Researcher: The target is a ferrous iron transporter FeoA-like domain-containing protein from Gammaproteobacteria: MKTQNITQAFPLAMASQGEWVKIDRVVGGKNLFKRLIAMGLIEETELQVLQRQKGNGIVVARGETRLALGIGMANKIMVVPIEEN

The starting antibody Fv, numbered sequentially along each chain, is: VH: DVQLQESGPSLVKPSQTLSLTCSVTGDLIAERLNSWIRKFPGNRLEYMGFVDYDGSIYYNPSLKSRISITRDTSKNQYYLDLNSVTTEDTATYYCANKNEKYWGQGTLVTVSA VL: DIVLTQSPATLSVTPGNSVSLSCRASQSVDLFLHWYQQKSHESPRLLIKYAKFLSSGIPSRFSGSGSGTDFTLSINSVETEDFGMYFCQQSDDLPPTFGGGTKLEIK

This is the structural model for those sequences.
């Protein structure tokens, strides 16, 4: 029997500090999507979680760019874990 | 790797129903918006419709009540039915997912008496 | 339906030269404009998503620009494998629609 290795996506808001993730999909309306596109946060974008902010969200690195995301936005960005670069 | 494969008849008679299956490996269709797109002779592409991760469905109004898109998440397959076909439905049919990054190889369906 | 008009219909180029392909929308589609390449007997290949973001595995000689109604796909130093059809597609409004395509051919 072959094991299928299909990783299930989870909210970015639940990613651990230091974890490398890749955006799998975004759940939400067009206005959220526009804001994320403007921030360069689209499908297959690789991120590292830099820190978790109590009650206010998460700080991520996209390459050399650091982005602070509110918890509402971070809950709508679905990610999968990836290996550190 | 994600792979999509269309299957079904290559020849359908006018007034019949065209039925196609998209089989997906390497990804779960329950997690995706899964779409059907066709390409007519002469390089015109038409987005036919989709079934989204939550079961929501969209059909292009140009196809009205002729189109049905369904899925079976336990088989990781989704389906196209197009009723009452005419020769104008002759096209190459593609299934696609993950924001149309992954496409099947396409299947030519000819509608001919 | 949002109409996408691609120009020119055919573009002849000598390999090594650079080209730009145009896609104009009948109303604003913001950044929800995508570019595909399709060679004979192949499936469409996503090149650029959201006007300017290169899809994974696509050579950096491809780039996209524009927003609203006017969009450009640029190919810097065309290679022989780049000849084929190019389509733009909008996903801002339903139904998603495609342009009529630009054929890129050897001069």
């Amino acid at each position: 029997m072959k094991t299928q290795n299909i990783t299930q996506a989870f909210p970015l808001a639940m990613a651990s500090q230091g974890e490398w993730v890749k955006i799998d999909r975004v759940v939400g309306g067009k206005n959220l999507f526009k804001r994320l596109i403007a921030m360069g946060l689209i499908e297959e974008t690789e991120l590292q979680v830099l820190q978790r902010q109590k009650g206010n969200g998460i700080v991520v690195a996209r390459g050399e760019t650091r982005l602070a995301l509110g918890i509402g936005m971070a809950n709508k960005i679905m990610v999968v874990p990836i290996e550190e670069n | 790797d994600v792979q999509l494969q269309e299957s079904g008849p290559s020849l359908v008679k006018p007034s019949q129903t065209l039925s196609l299956t998209c089989s997906v490996t390497g990804d779960l269709i329950a997690e995706r918006l899964n779409s059907w797109i066709r390409k007519f002779p002469g390089n015109r592409l038409e987005y036919m419709g989709f079934v989204d991760y939550d079961g929501s469905i969209y059909y292009n109004p140009s196809l009205k009540s002729r189109i049905s898109i369904t899925r079976d998440t336990s088989k990781n397959q989704y389906y196209l039915d197009l009723n009452s076909v005419t020769t104008e439905d002759t096209a190459t049919y593609y299934c696609a997912n993950k924001n149309e990054k992954y496409w099947g190889q396409g299947t030519l369906v000819t509608v001919s008496a | 339906d949002i109409v996408l008009t691609q120009s020119p219909a055919t573009l002849s180029v000598t390999p090594g030269n650079s080209v730009s392909l145009s896609c104009r929308a009948s109303q604003s589609v913001d950044l929800f404009l995508h570019w595909y390449q399709q060679k004979s007997h192949e499936s469409p290949r996503l090149l650029i998503k959201y006007a300017k973001f290169l899809s994974s595995g696509i050579p950096s000689r491809f780039s996209g620009s524009g927003s609203g109604t006017d969009f450009t796909l640029s190919i810097n130093s065309v290679e022989t494998e780049d000849f084929g059809m190019y389509f733009c597609q909008q996903s801002d409004d339903l139904p998603p629609t495609f342009g009529g395509g630009t054929k890129l051919e050897i001069k």

Modeller: All structures and binding effects here are computed, and only experiments could confirm them.

Researcher: With H: and L: marking the antibody's heavy and light chains, and target residues unprefixed, what does L:D92→A in CDR-L3 do?

Modeller: It is predicted to diminish binding. The aspartate makes a salt bridge and a backbone hydrogen bond to K30 on the target's helix. Alanine keeps only the hydrogen bond, which suggests the negative charge matters.

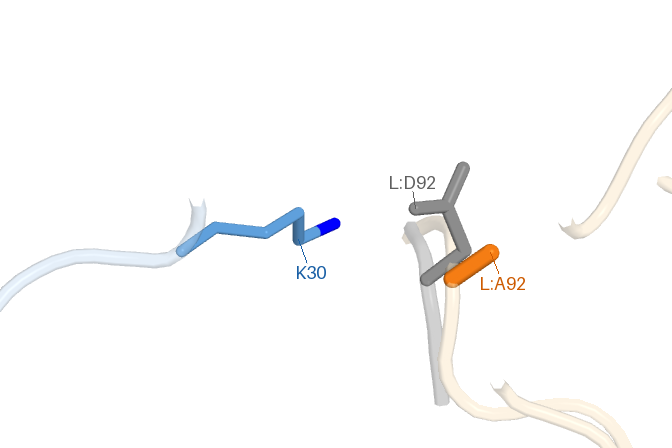
L:D92→A beside K30, with the old side chain gray, the new one orange and the target blue. Each close-up shows one of several predicted models, with close polar atoms joined by dashes; the text follows the consensus of the predictions, so the two can differ.

Researcher: What about H:K101→D in CDR-H3?

Modeller: That mutant ranks worse than the parent sequence. Lysine lies against E44 on a target strand and forms a salt bridge, whereas aspartate probably repels it. H:K98 picks up a bridge to E44, but L:S56 loses its hydrogen bond there, and H:E31 nears the like-charged D24.

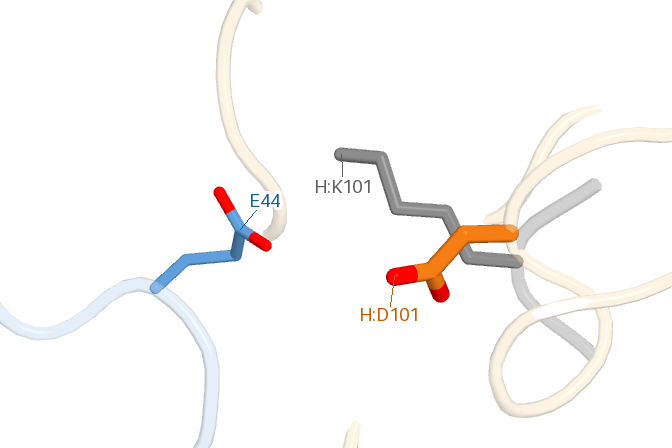
H:K101→D beside target E44.

Researcher: And H:G26→P + L:F32→E + L:D92→T?

Modeller: It is inferior by the score. In CDR-L1, L:F32 covers K30, F33, K34 and I37, while glutamate reaches only F33 and I37. Threonine gives up the K30 salt bridge, and proline in CDR-H1 loses a faint contact with I6. Any of these could contribute.

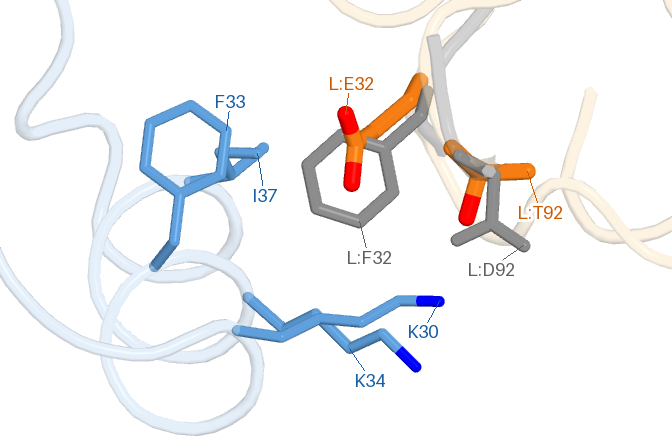
L:F32→E + L:D92→T with target K30, F33, K34 and I37.

Researcher: How does L:D30→W in CDR-L1 fare?

Modeller: It is predicted to boost binding, and this mutant becomes the parent sequence. Tryptophan gives up the aspartate's salt bridge with K34, but still rests on that lysine and also reaches I37. Covering more of the helix's nonpolar surface seems to outweigh the lost charge pair.

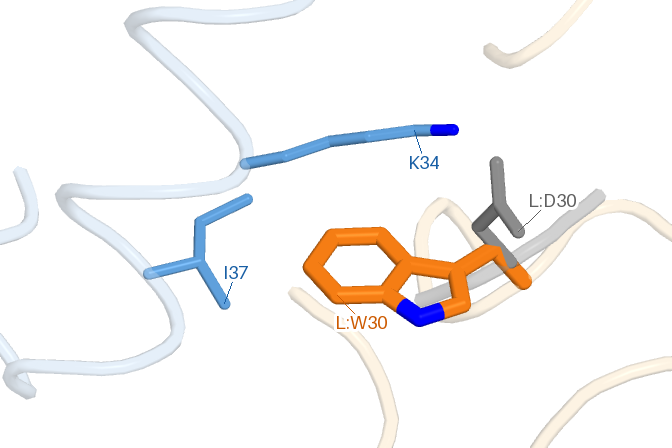
L:D30→W with target K34 and I37.

Researcher: What comes of H:K98→R + H:N99→K + H:K101→R in CDR-H3?

Modeller: The mutant ranks better, so all three edits join the parent sequence. At H:99, a hydrogen bond to E43 becomes a salt bridge, while H:R98 and H:R101 preserve the bridges to D24 and E44, respectively. Extra positive charge plausibly suits this acidic patch, though no single edit can take the credit.

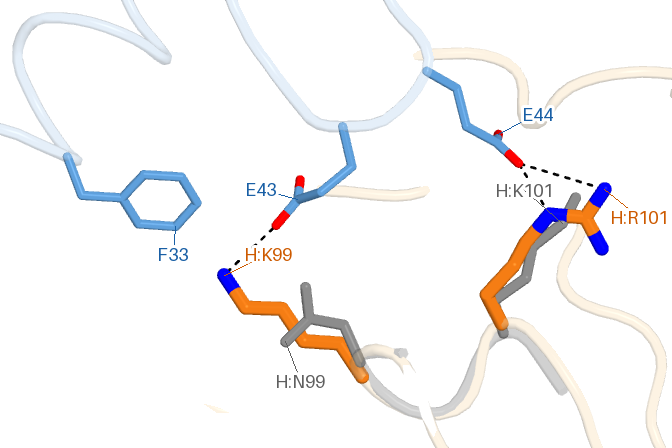
H:N99→K + H:K101→R with target F33, E43 and E44.

Researcher: What does H:S56→D in CDR-H2 do?

Modeller: The ranking is about the same, and the parent sequence keeps serine. Neither side chain makes a lasting contact with the target.

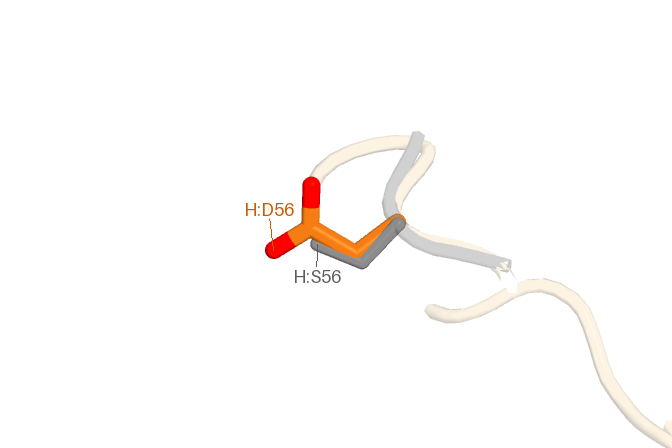
H:S56→D, with no target residue near enough to draw.

Researcher: How about H:L28→I + L:F32→P + L:S55→N?

Modeller: It ranks far worse. Proline loses all of the phenylalanine's helix contacts, a likely cause, though not an isolated one. Isoleucine in CDR-H1 still meets I6, while asparagine in CDR-L2 loses a light touch on E44. Elsewhere, H:E31 loses its bridge to R25, and L:K49 and L:S56 their bonds to E44. New contacts from H:R98 to E44 and L:L31 to I37 apparently cannot compensate.

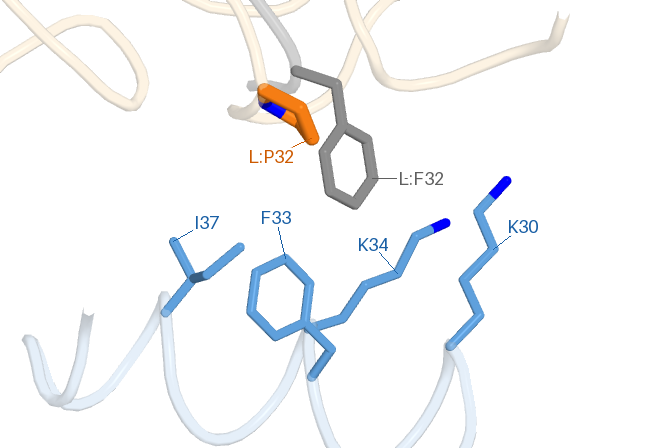
L:F32→P with target K30, F33, K34 and I37.

Researcher: And H:A30→S in CDR-H1?

Modeller: Predicted binding is essentially unchanged, so alanine stays. It has no stable target contact, and serine's hydroxyl finds none either.

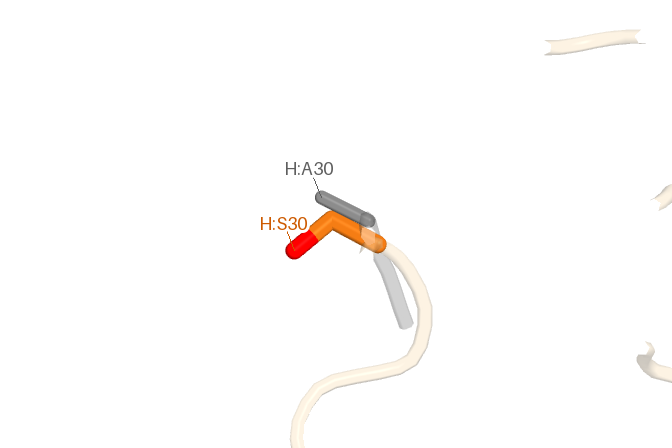
H:A30→S, with no target residue within drawing range.

Researcher: What happens with H:Y102→N in CDR-H3?

Modeller: By the score, it is inferior to the parent sequence. Tyrosine only grazes E44, and asparagine has no persistent contact. So small a loss does not readily explain the result.

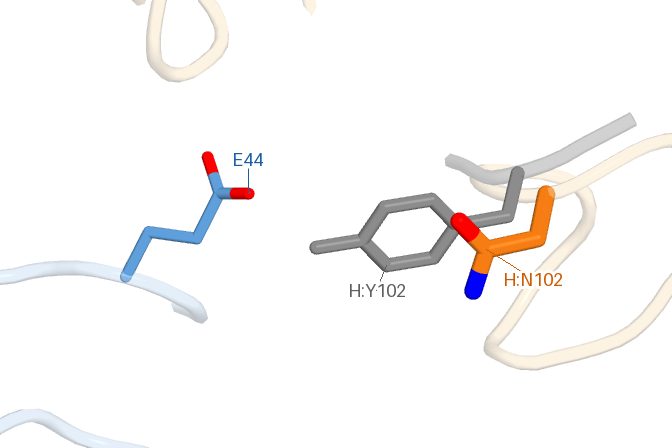
H:Y102→N near target E44.

Researcher: How does H:L28→Y + H:E31→D + L:D92→W compare?

Modeller: It is predicted to diminish binding sharply. Tyrosine reaches Q8 as well as I6, and tryptophan lies against K30 and K34. However, the salt bridges from L:92 to K30 and from H:31 in CDR-H1 to R25 both disappear, and L:F32 comes off K30. The added packing appears a poor exchange for those charge pairs.

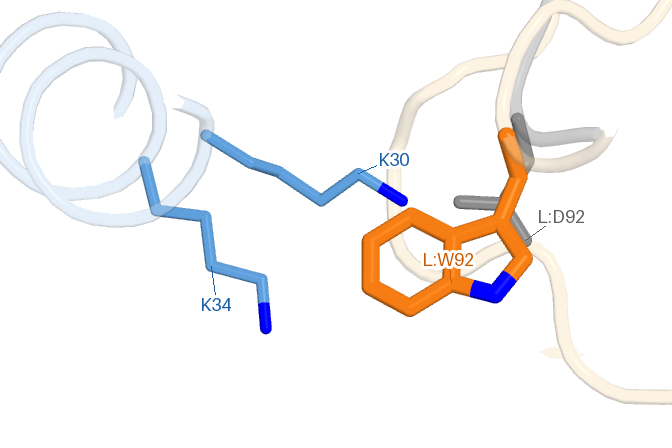
L:D92→W with target K30 and K34.

Researcher: And H:L28→M + L:S55→H + L:D92→Y?

Modeller: This mutant is far inferior by the score. Methionine keeps the I6 contact, and histidine skims E44 as serine does. Tyrosine trades the K30 salt bridge for packing, with L:D93 taking over the bridge. Meanwhile, E44 loses its bonds to H:R101, L:K49 and L:S56, which may account for much of the drop.

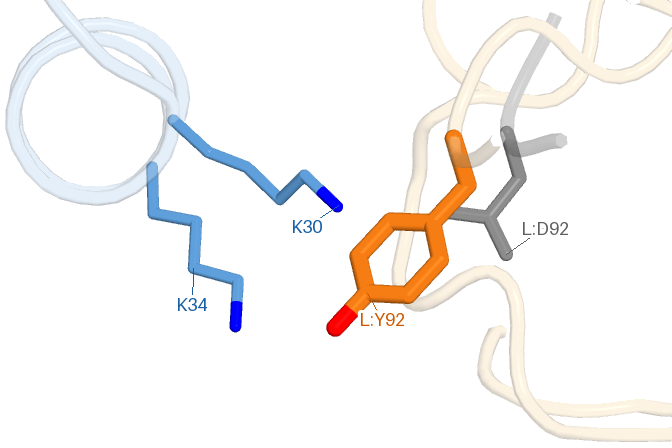
L:D92→Y with target K30 and K34.

Researcher: What does H:L28→Y do alone?

Modeller: It ranks about level with the parent sequence and is not kept. Tyrosine sits against I6 just as leucine does. That points to the other two edits as the likely trouble in H:L28→Y + H:E31→D + L:D92→W.

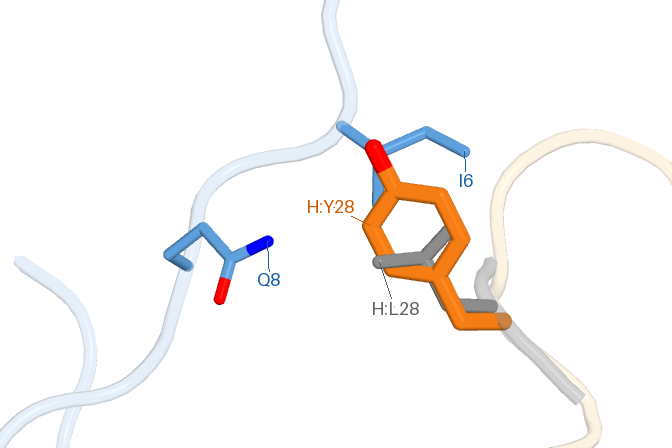
H:L28→Y with target I6 and Q8.

Researcher: What about H:I29→V + H:E100→L + L:S91→D?

Modeller: It is superior by the score and becomes the parent sequence. These positions, in CDR-H1, CDR-H3 and CDR-L3, have no consistent target contact before or after, and L:S56 loses its backbone hydrogen bond to E44. The contacts do not explain the gain.

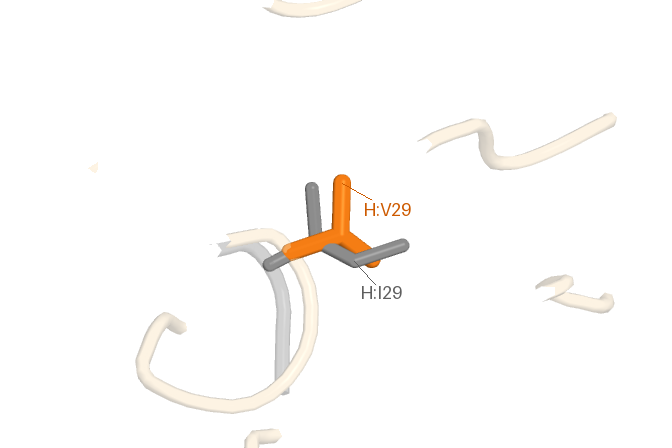
H:I29→V, with no target residue close enough to show.

Researcher: How does H:G26→I + L:K49→E + L:Y50→I fare?

Modeller: It ranks far worse, and its position on the target cannot be predicted reliably. In the parent sequence, H:G26 brushes I6, while framework residue L:K49 touches I42, hydrogen-bonds to the E43 backbone and pairs with E44. L:Y50 in CDR-L2 nestles among F33, I37, I42 and E43, hydrogen-bonding to the last. Reversing the charge and removing the ring could both disrupt this patch.

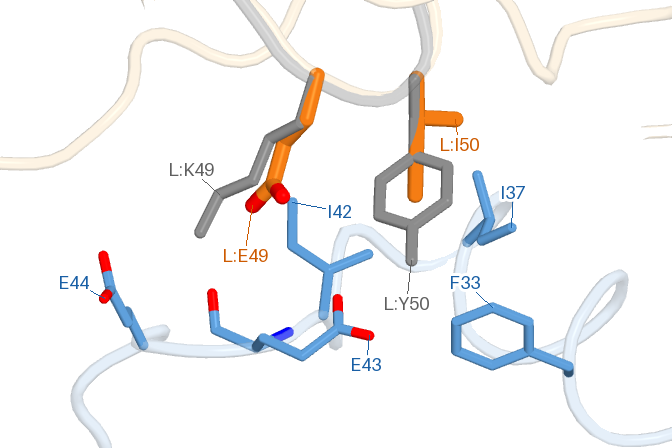
L:K49→E + L:Y50→I laid onto the parent sequence's pose, with target F33, I37, I42, E43 and E44.

Researcher: What about H:L28→I alone?

Modeller: It is about equal by the score, so leucine stays. Both isomers rest against I6, suggesting that this contact tolerates different shapes.

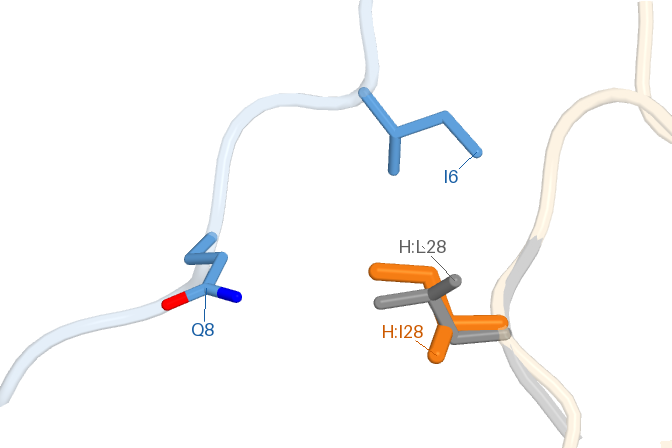
H:L28→I with target I6 and Q8.

Researcher: And H:E31→P + L:F32→A + L:Y50→F?

Modeller: Together they are predicted to diminish binding greatly, with no dependable bound structure. They remove the carboxylate that pairs with R25, the ring that covers the helix and the hydroxyl that bonds to E43. Their separate costs are unknown.

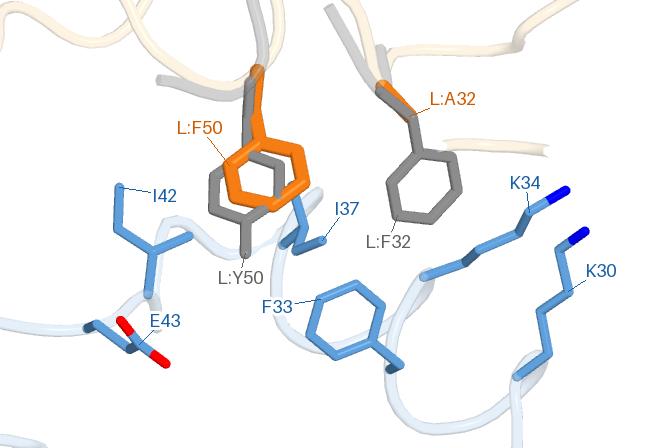
L:F32→A + L:Y50→F with target K30, F33, K34, I37, I42 and E43.

Researcher: What comes of H:L28→Y + L:W30→Q + L:K49→M?

Modeller: The mutant is far inferior by the score. Glutamine gains a hydrogen bond to K34 but loses I37. Methionine retains I42, yet cannot make lysine's bonds to E43 and E44. Tyrosine still meets I6 and is neutral alone on the earlier parent sequence, so the light-chain edits are the likelier cause.

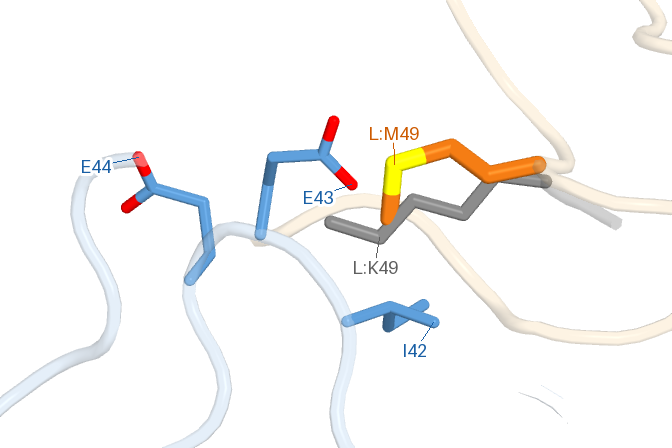
L:K49→M with target I42, E43 and E44.

Researcher: What does H:D27→Y in CDR-H1 do?

Modeller: It ranks far worse. Both residues only skim I6, and the one other change is added packing between H:K99 and E43. The contacts leave this drop unexplained.

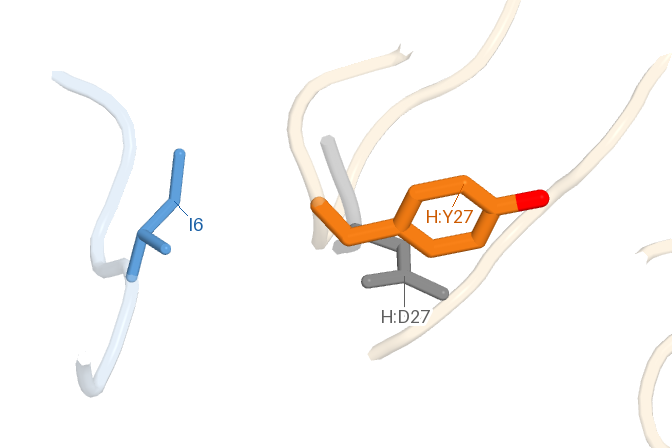
H:D27→Y near target I6.

Researcher: Which design ranks best overall?

Modeller: The one carrying H:I29→V + H:K98→R + H:N99→K + H:E100→L + H:K101→R + L:D30→W + L:S91→D. It ranks far better than the start and has a confidently predicted interface: VH: DVQLQESGPSLVKPSQTLSLTCSVTGDLVAERLNSWIRKFPGNRLEYMGFVDYDGSIYYNPSLKSRISITRDTSKNQYYLDLNSVTTEDTATYYCANRKLRYWGQGTLVTVSA VL: DIVLTQSPATLSVTPGNSVSLSCRASQSVWLFLHWYQQKSHESPRLLIKYAKFLSSGIPSRFSGSGSGTDFTLSINSVETEDFGMYFCQQDDDLPPTFGGGTKLEIK

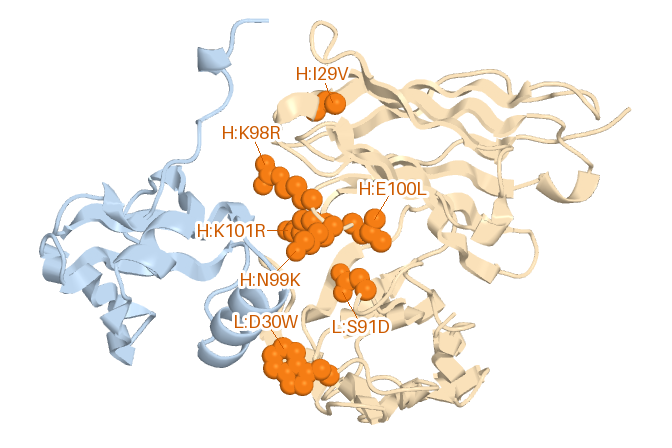
The whole final complex, with the target pale blue, the binder pale orange and side chains that differ from the start as orange spheres.

Researcher: What does this target want from a binder?

Modeller: The predictions favor aromatic rings over its helix and neighboring loop: L:W30 and L:F32 around K34 and I37, L:Y50 spanning F33 and I42, and L:F53 on G40 and I42. Around these they favor complementary charges, with H:K99 facing E43, H:R101 and L:K49 facing E44, H:R32 facing D24, H:E31 facing R25 and L:D92 facing K30. At H:28, leucine, isoleucine and tyrosine all serve against I6.

They disfavor an acid at H:101 and losing the charge at L:92, along with H:D27→Y and H:Y102→N despite their faint contacts. Replacing L:F32, L:K49, L:Y50 or H:E31 also looks risky, though that evidence comes only from combined edits.